# Side-chain replacements in a minibinder for an IDEAL domain-containing protein

The target is an IDEAL domain-containing protein from Bacillaceae.

Target sequence: MSEYFIATETFEHQIDCFCPEGDHADVLKINKGDVIEVTNEHKFTMINGWYLLVKINDQYVFYMALADLEQYCIKERVLSILEINLKMNFWRFKINEALDTGDEASFLSYTNRLLESSELQIKLENYLNTEAVNHTI

Starting binder sequence: MSEEEEKRVFDELIKRISEIATKNLDEAIEYAKELIEKYEELYNFFRLPLRILESFRRLVREEEEKQ

The predicted pose of the binder on its target:
């Protein structure tokens, strides 16, 4: 089963060349809202370790270094479905806590964060629904 | 192990991590660490979920400290 990420900002990713020269790598612009599908296909290199085969918006397919994907996750340049769901559950908990204590500032702050996470979830769900329709036959 | 069997095992274990994380984040992190130790070839596939869970735990702790 593939894992899906959504880009939270526009950034550039250097696509590594596996050729002996190693100096002909392409630069790909990943745009805010792009969906990155991480497939199960992988390969190991002695210099850079593991690479994962990824698809962007079901159109552009390339190998991404696992280390690069980790950095994008740590910096929150991309969010996974797992992280989005965890954050939404946490924001809901904080909202309920703010209501119980009458803390209006916290209520507004966590409500905005919930809305932001929900927008990303909807974008991912729309992408997944569109991909399912395209693969029906 | 064939690639198809490896995929099935990986998918089930990721699903299990997600289920545990909805109930107890610390347990999910420890489970992911155990999977990394147990499945050397799959280490890198569990490294991403582990990093995500650790980053989320840091977020939760930081938000609780503000309270």
């Amino acid at each position: 089963m593939s894992e899906y990420f959504i880009a939270t900002e526009t950034f550039e990713h250097q696509i590594d060349c596996f050729c002996p020269e190693g100096d002909h790598a392409d630069v790909l612009k990943i745009n805010k809202g792009d969906v990155i599908e991480v497939t199960n296909e992988h390969k190991f290199t002695m210099i850079n370790g593991w690479y994962l085969l990824v698809k962007i918006n079901d159109q552009y397919v390339f190998y991404m270094a696992l280390a690069d994907l980790e950095q994008y996750c740590i910096k929150e340049r991309v969010l996974s479905i797992l992280e989005i769901n965890l954050k939404m559950n946490f924001w809901r908990f904080k909202i309920n806590e703010a209501l119980d204590t009458g803390d209006e500032a916290s209520f507004l702050s966590y409500t905005n964060r919930l809305l932001e996470s929900s927008e990303l979830q909807i974008k991912l769900e729309n992408y997944l629904n569109t991909e399912a329709v395209n693969h029906t036959i | 192990m064939s690639e198809e069997e490896e995929k099935r095992v990986f998918d089930e274990l990721i699903k299990r991590i997600s289920e545990i994380a909805t109930k107890n984040l610390d347990e999910a992190i420890e489970y992911a660490k155990e999977l990394i130790e147990k499945y050397e070839e799959l280490y890198n596939f569990f490294r991403l979920p582990l990093r995500i869970l650790e980053s989320f735990r840091r977020l939760v702790r930081e938000e609780e400290e503000k309270q």

Every structure here is a computed model of target and binder, and every binding outcome is predicted rather than measured.

## Design 1: I52→S

Q: What is the expected effect of I52→S on binding?

A: It is expected to enhance binding. In the binder's helix 3, I52 rests against target F5, L82 and E83. Serine trades those contacts for a hydrogen bond to target loop residue S80. Binder A21, R51 and L53 also gain contacts with target L86, I74 and L82, respectively, so the smaller side chain may let the helices settle more closely. This design becomes the running best.

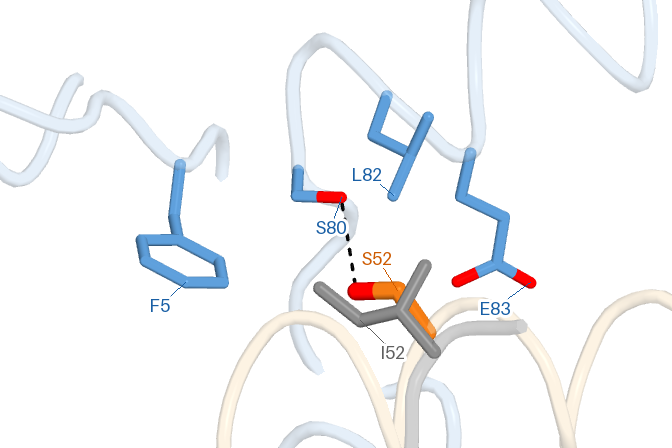
I52→S near target F5, S80, L82 and E83, with the old side chain gray, the new one orange and target residues blue. Throughout, dashed lines are the polar contacts of just the one model drawn; a bond that most other predictions lack is treated as absent in the text.

## Design 2: F56→R

Q: Should F56→R be a priority when choosing binders to make?

A: No, predicted binding falls sharply. F56, in binder helix 3, lies against L86, K87 and F90 of a target helix. With arginine, the binder cannot be placed reliably, probably because a charged group suits this largely nonpolar patch poorly. F56 stays.

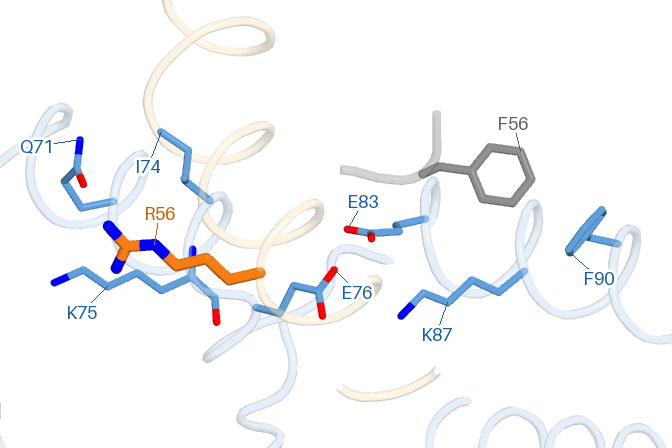
F56→R laid onto the earlier design's pose, near target E83, K87 and F90.

## Design 3: P49→L

Q: If you tried P49→L, what would you anticipate?

A: Essentially no change in predicted binding. P49, in binder helix 3, only grazes target E3 and L82, while leucine makes fuller contact with L82. Binder E37 and E40 gain hydrogen bonds to target H42, but binder A21 loses target L86. The gains and loss may offset each other, and the replacement is not kept.

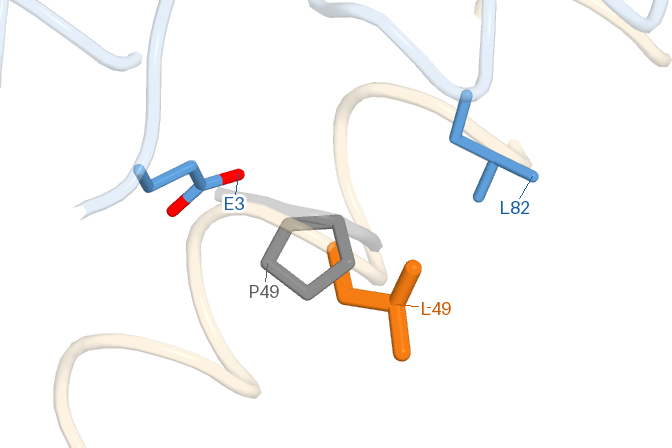
P49→L beside target E3 and L82.

## Design 4: E6→K

Q: How is E6→K expected to affect binding?

A: Predicted binding improves. Neither side chain at this position in binder helix 1 touches the target steadily, so contacts do not explain the gain. One possibility is that the target, which is acidic overall, favors a less negative partner. K6 joins the running best.

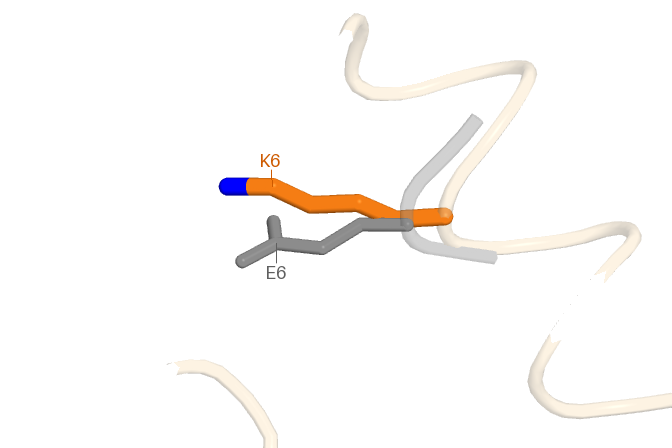
E6→K, with no target residue close enough to be drawn.

## Design 5: R51→E

Q: Does R51→E deserve priority?

A: No, modeled binding falls. R51, in binder helix 3, touches target E70 and I74 and forms a salt bridge with E70. Glutamate keeps only I74 and probably repels E70. Among other losses, binder S55 gives up its hydrogen bond to target E76. The running best retains R51.

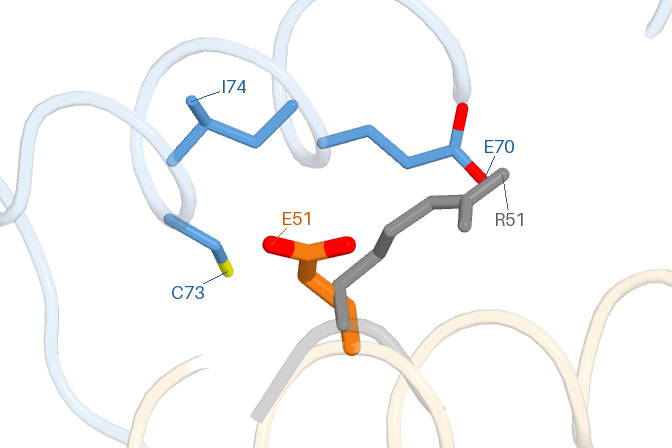
R51→E beside target E70, C73 and I74.

## Design 6: S18→F

Q: What outcome would you anticipate from S18→F?

A: A large predicted improvement. S18, in binder helix 1, hardly reaches target L82. Phenylalanine spreads across target L82, N85 and L86, and neighboring binder I17 also meets L82. The ring likely shields these helical leucines from water in a way that a small polar serine cannot. F18 is carried forward.

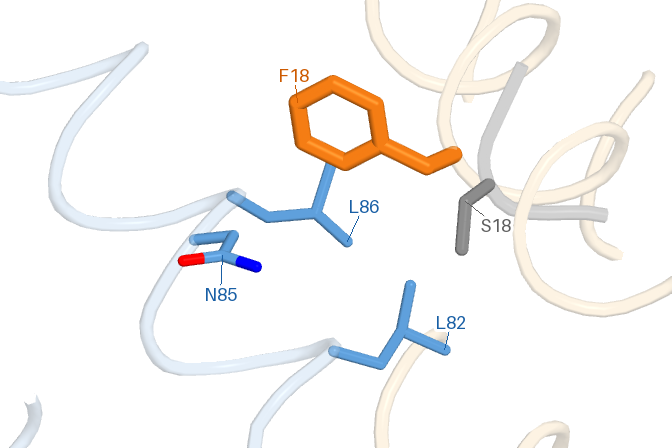
S18→F beside target L82, N85 and L86.

## Design 7: R47→N

Q: What should R47→N do to binding?

A: It is expected to have little effect. R47, in binder helix 3, touches target L66 and forms a salt bridge with target E70. Asparagine keeps the L66 contact and hydrogen-bonds to E70, which appears to be an adequate substitute. The running best is unchanged.

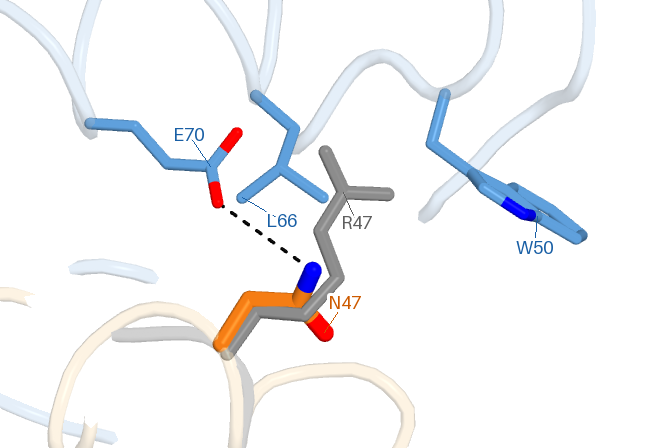
R47→N near target W50, L66 and E70.

## Design 8: S52→T

Q: Is S52→T worth prioritizing?

A: No, predicted binding drops steeply. Threonine touches target E83 but lacks serine's hydrogen bond to target S80. Binder I17 and F18 also lose target L82 and N85, respectively. Threonine still has a hydroxyl, but its extra methyl group may prevent a close fit. S52 stays.

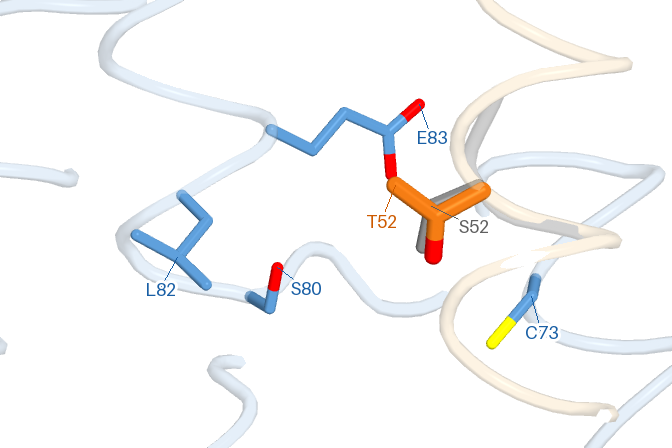
S52→T among target C73, S80, L82 and E83.

## Design 9: N44→V

Q: If you tried N44→V, how would binding respond?

A: Predicted binding stays about the same. Early in binder helix 3, asparagine and valine both lean on target W50, and binder F45 gains a contact with target V38. A more hydrophobic neighbor for W50 seems to add little, so valine is not adopted.

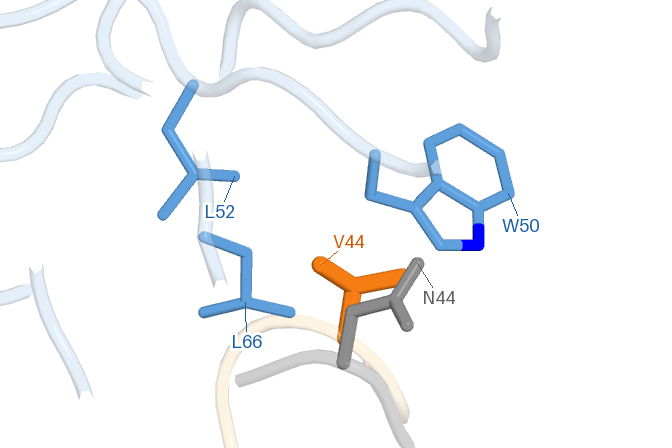
N44→V near target W50, L52 and L66.

## Design 10: F45→W

Q: What effect is expected from F45→W?

A: Little or none on predicted binding. In the running best, F45 of helix 3 only skims target M1, E3, N40 and H42, and the larger tryptophan merely brushes M1. Binder Y43 gains contacts with target H42, W50 and L52, with no evident benefit. F45 remains.

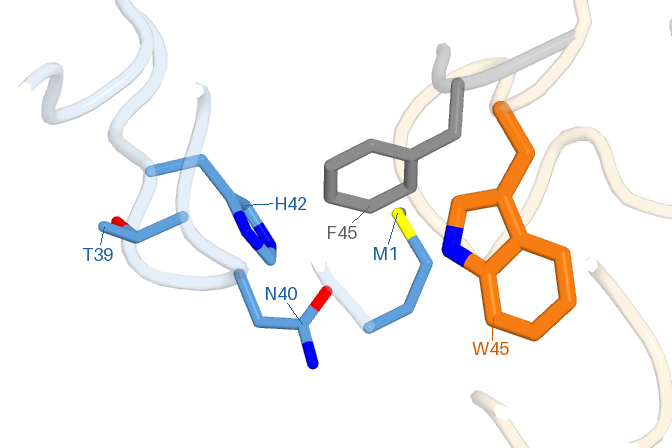
F45→W near target M1, T39, N40 and H42.

## Design 11: F56→R + L59→Q

Q: Should F56→R + L59→Q be high on the list to make?

A: No, computed binding is far weaker. In binder helix 3, F56 covers target L86, K87 and F90, while L59 meets target K87 and W91. With both made polar, the model finds no dependable bound arrangement. F56→R does this alone, so the cost of L59→Q is unknown. Neither is kept.

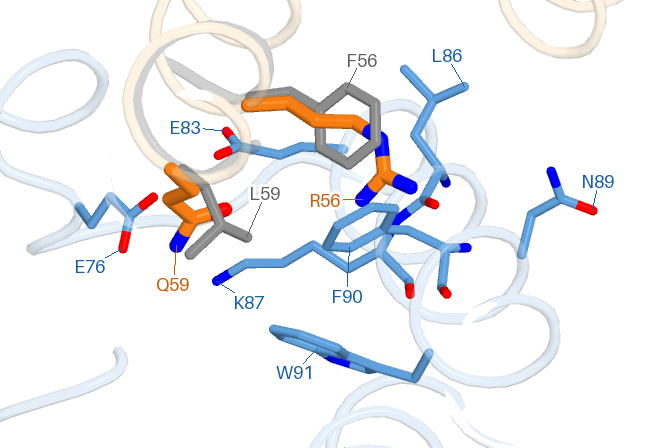
F56→R + L59→Q laid onto the earlier design's pose, near target L86, K87, F90 and W91.

## Design 12: S52→V

Q: What would you anticipate from S52→V?

A: A large decline in predicted binding. Valine touches target C73 and E83, but its side chain cannot hydrogen-bond to target S80. Contacts along binder helix 1 shift too, with I17 losing target L82. Like isoleucine and threonine, valine branches close to the backbone, a shape this site seems to tolerate poorly. S52 is retained.

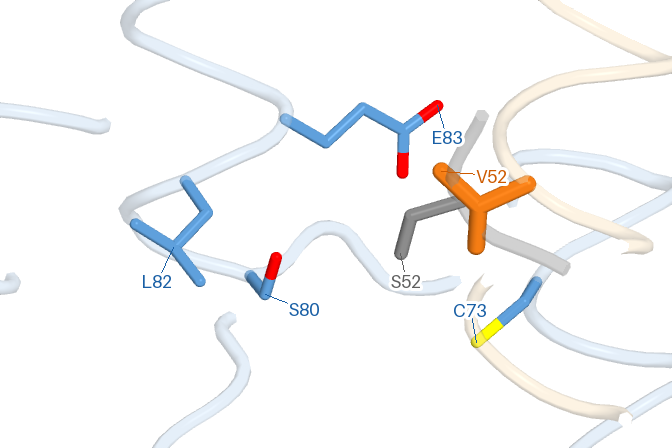
S52→V among target C73, S80, L82 and E83.

## Design 13: N44→P + P49→A

Q: What is the expected effect of N44→P + P49→A?

A: The pair is expected to enhance binding. Binder position 44 moves from target W50 to target L52 and L66, while binder Y43 takes up W50. A49, like the proline before it, only grazes target L82, and binder I14 gains a contact there.

Proline generally fits better near the start of a helix than within it, so the pair may steady helix 3. Neither replacement is tried alone, so neither can take the credit. Both enter the running best.

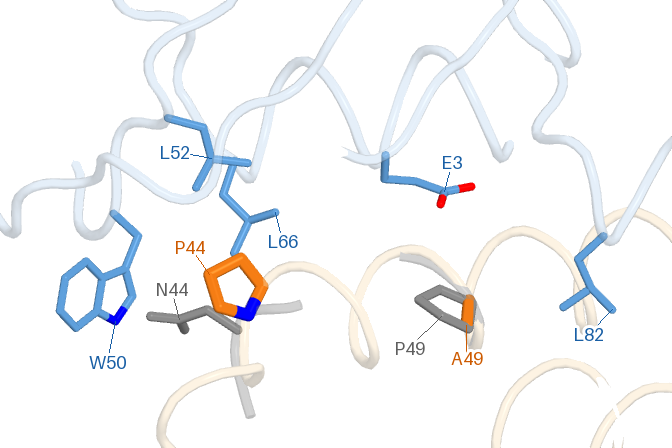
N44→P + P49→A with target E3, W50, L52, L66 and L82.

## Design 14: F45→Q + S52→V

Q: Would you prioritize F45→Q + S52→V?

A: No, predicted binding falls. Binder F45 now lies against target M1, E3, V38 and N40, whereas glutamine hydrogen-bonds to N40 and touches target L52. Valine again exchanges the bond to target S80 for contact with target E83. Its earlier result makes it the likelier cause, though the glutamine's effect is not isolated. The pair is set aside.

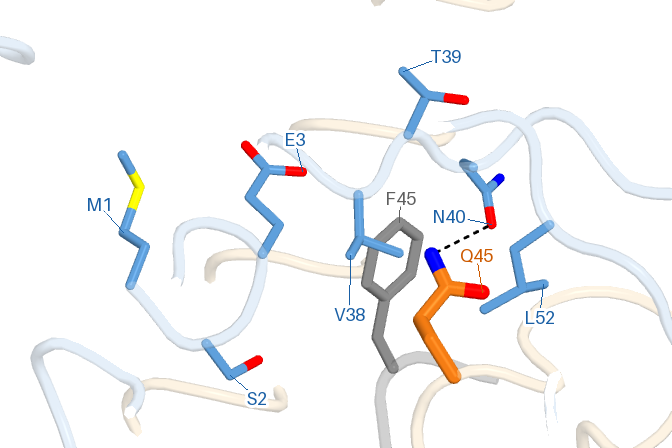
F45→Q near target M1, E3, V38, N40 and L52.

## Design 15: P44→M

Q: If you tried P44→M, what outcome would you expect?

A: Essentially no change in modeled binding. Methionine keeps proline's contacts with target L52 and L66 and extends to target H42 and W50. The cost of ordering a flexible side chain may cancel the benefit of that reach. P44 stays.

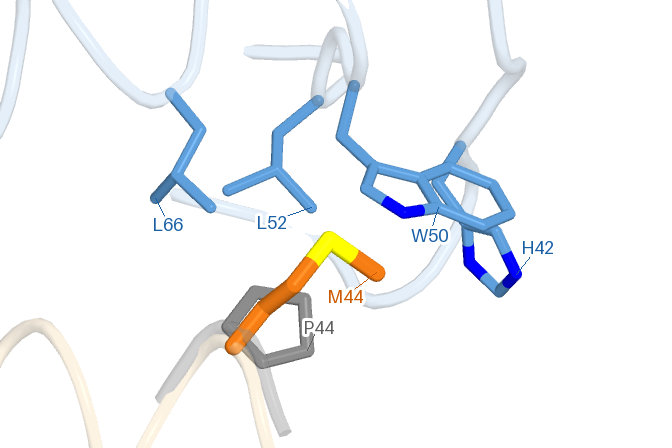
P44→M beside target H42, W50, L52 and L66.

## Design 16: K7→V + F45→W

Q: How should K7→V + F45→W affect binding?

A: No real effect is expected. In binder helix 1, valine touches target M1 just as K7 does. Tryptophan at binder position 45 keeps target M1 and N40 and swaps target E3 and V38 for L52. This looks like an even exchange, and neither replacement is carried forward.

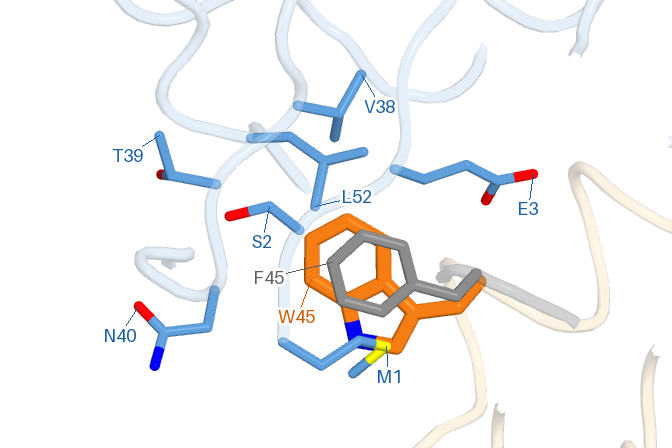
F45→W near target M1, E3, V38, N40 and L52.

## Design 17: K6→T

Q: Is there reason to prioritize K6→T?

A: No particular reason, as predicted binding is about the same. Binder K6 now contacts target M1, which threonine scarcely reaches. Neither that contact nor the positive charge seems essential. The running best keeps K6.

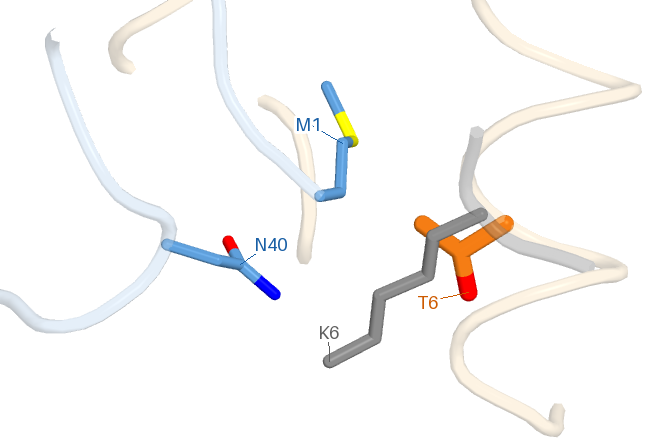
K6→T near target M1 and N40.

## Design 18: K6→S

Q: What outcome would you anticipate with K6→S?

A: Predicted binding holds level. Serine, like lysine, touches target M1. Since lysine, threonine and serine perform alike, the earlier gain at binder position 6 may come mainly from removing glutamate. K6 remains.

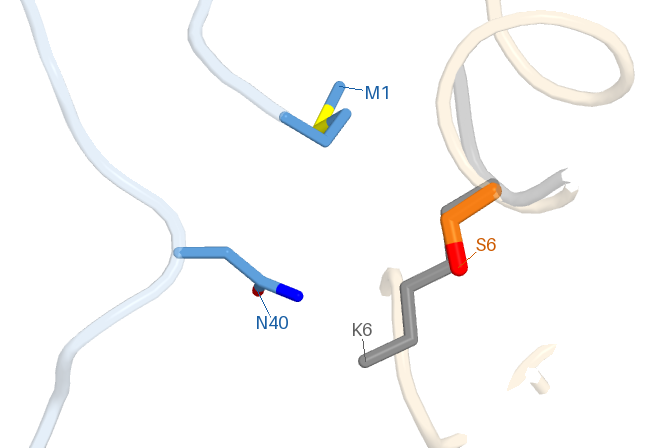
K6→S near target M1 and N40.

## Design 19: L53→E

Q: What is L53→E expected to do to binding?

A: It is expected to diminish binding greatly. L53, in binder helix 3, sits against target L82, and with glutamate the modeled complex becomes too uncertain to assign contacts. Burying a charge beside that leucine is probably costly, and it may also disturb the binder's own fold. L53 stays.

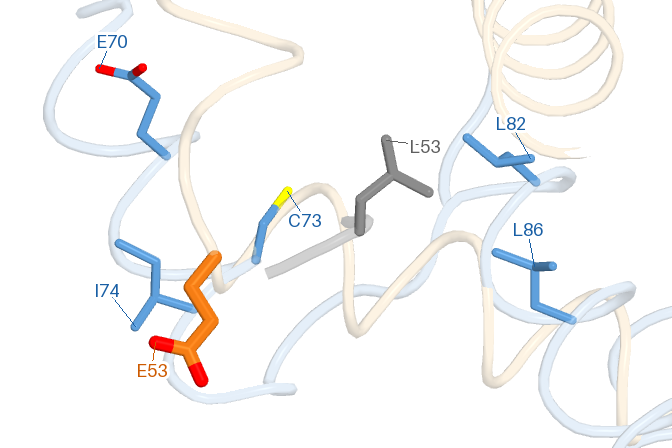
L53→E laid onto the earlier design's pose, near target E70, C73, I74, L82 and L86.

## The overall best design

Design 13 is the overall best, carrying E6→K + S18→F + N44→P + P49→A + I52→S. It is predicted to bind far better than the start, and its interface is modeled with confidence.

Final binder sequence: MSEEEKKRVFDELIKRIFEIATKNLDEAIEYAKELIEKYEELYPFFRLALRSLESFRRLVREEEEKQ

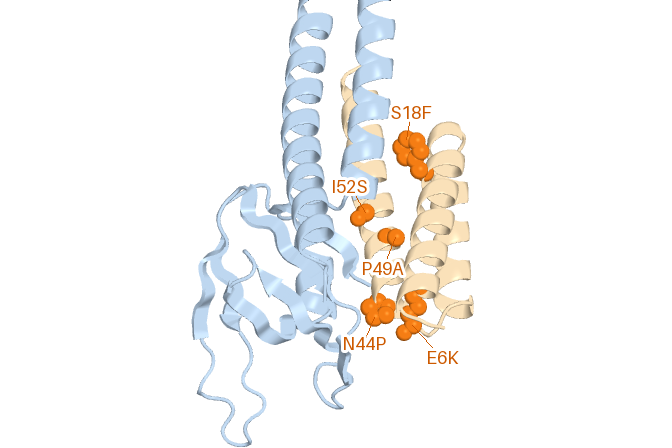
The whole final complex, with the target pale blue, the binder pale orange and side chains that differ from the start as orange spheres.

## What this target wants from a binder

The predictions favor hydrophobic cover along the target helix bearing L82, L86, F90 and W91. An aromatic ring at binder position 18 brings a large gain there, alongside binder L53 and F56, where the charged replacements tried are very damaging. Binder I14, I17, A21, L59 and V60 complete this surface, though none is varied alone.

Polar positions matter too. Binder position 52 favors a small serine that hydrogen-bonds to target S80, and position 51 favors arginine over glutamate opposite target E70. Binder position 47 can engage that same target residue with either arginine or asparagine.

The predictions also favor binder P44 together with A49, although methionine serves equally at 44. Position 45 accepts phenylalanine or tryptophan, and position 6 accepts lysine, threonine or serine.

The choices the models disfavor in the binder are isoleucine, threonine or valine at 52, glutamate at 6, 51 or 53, and arginine at 56. Extra contacts around target H42 and W50 do not, by themselves, improve predicted binding.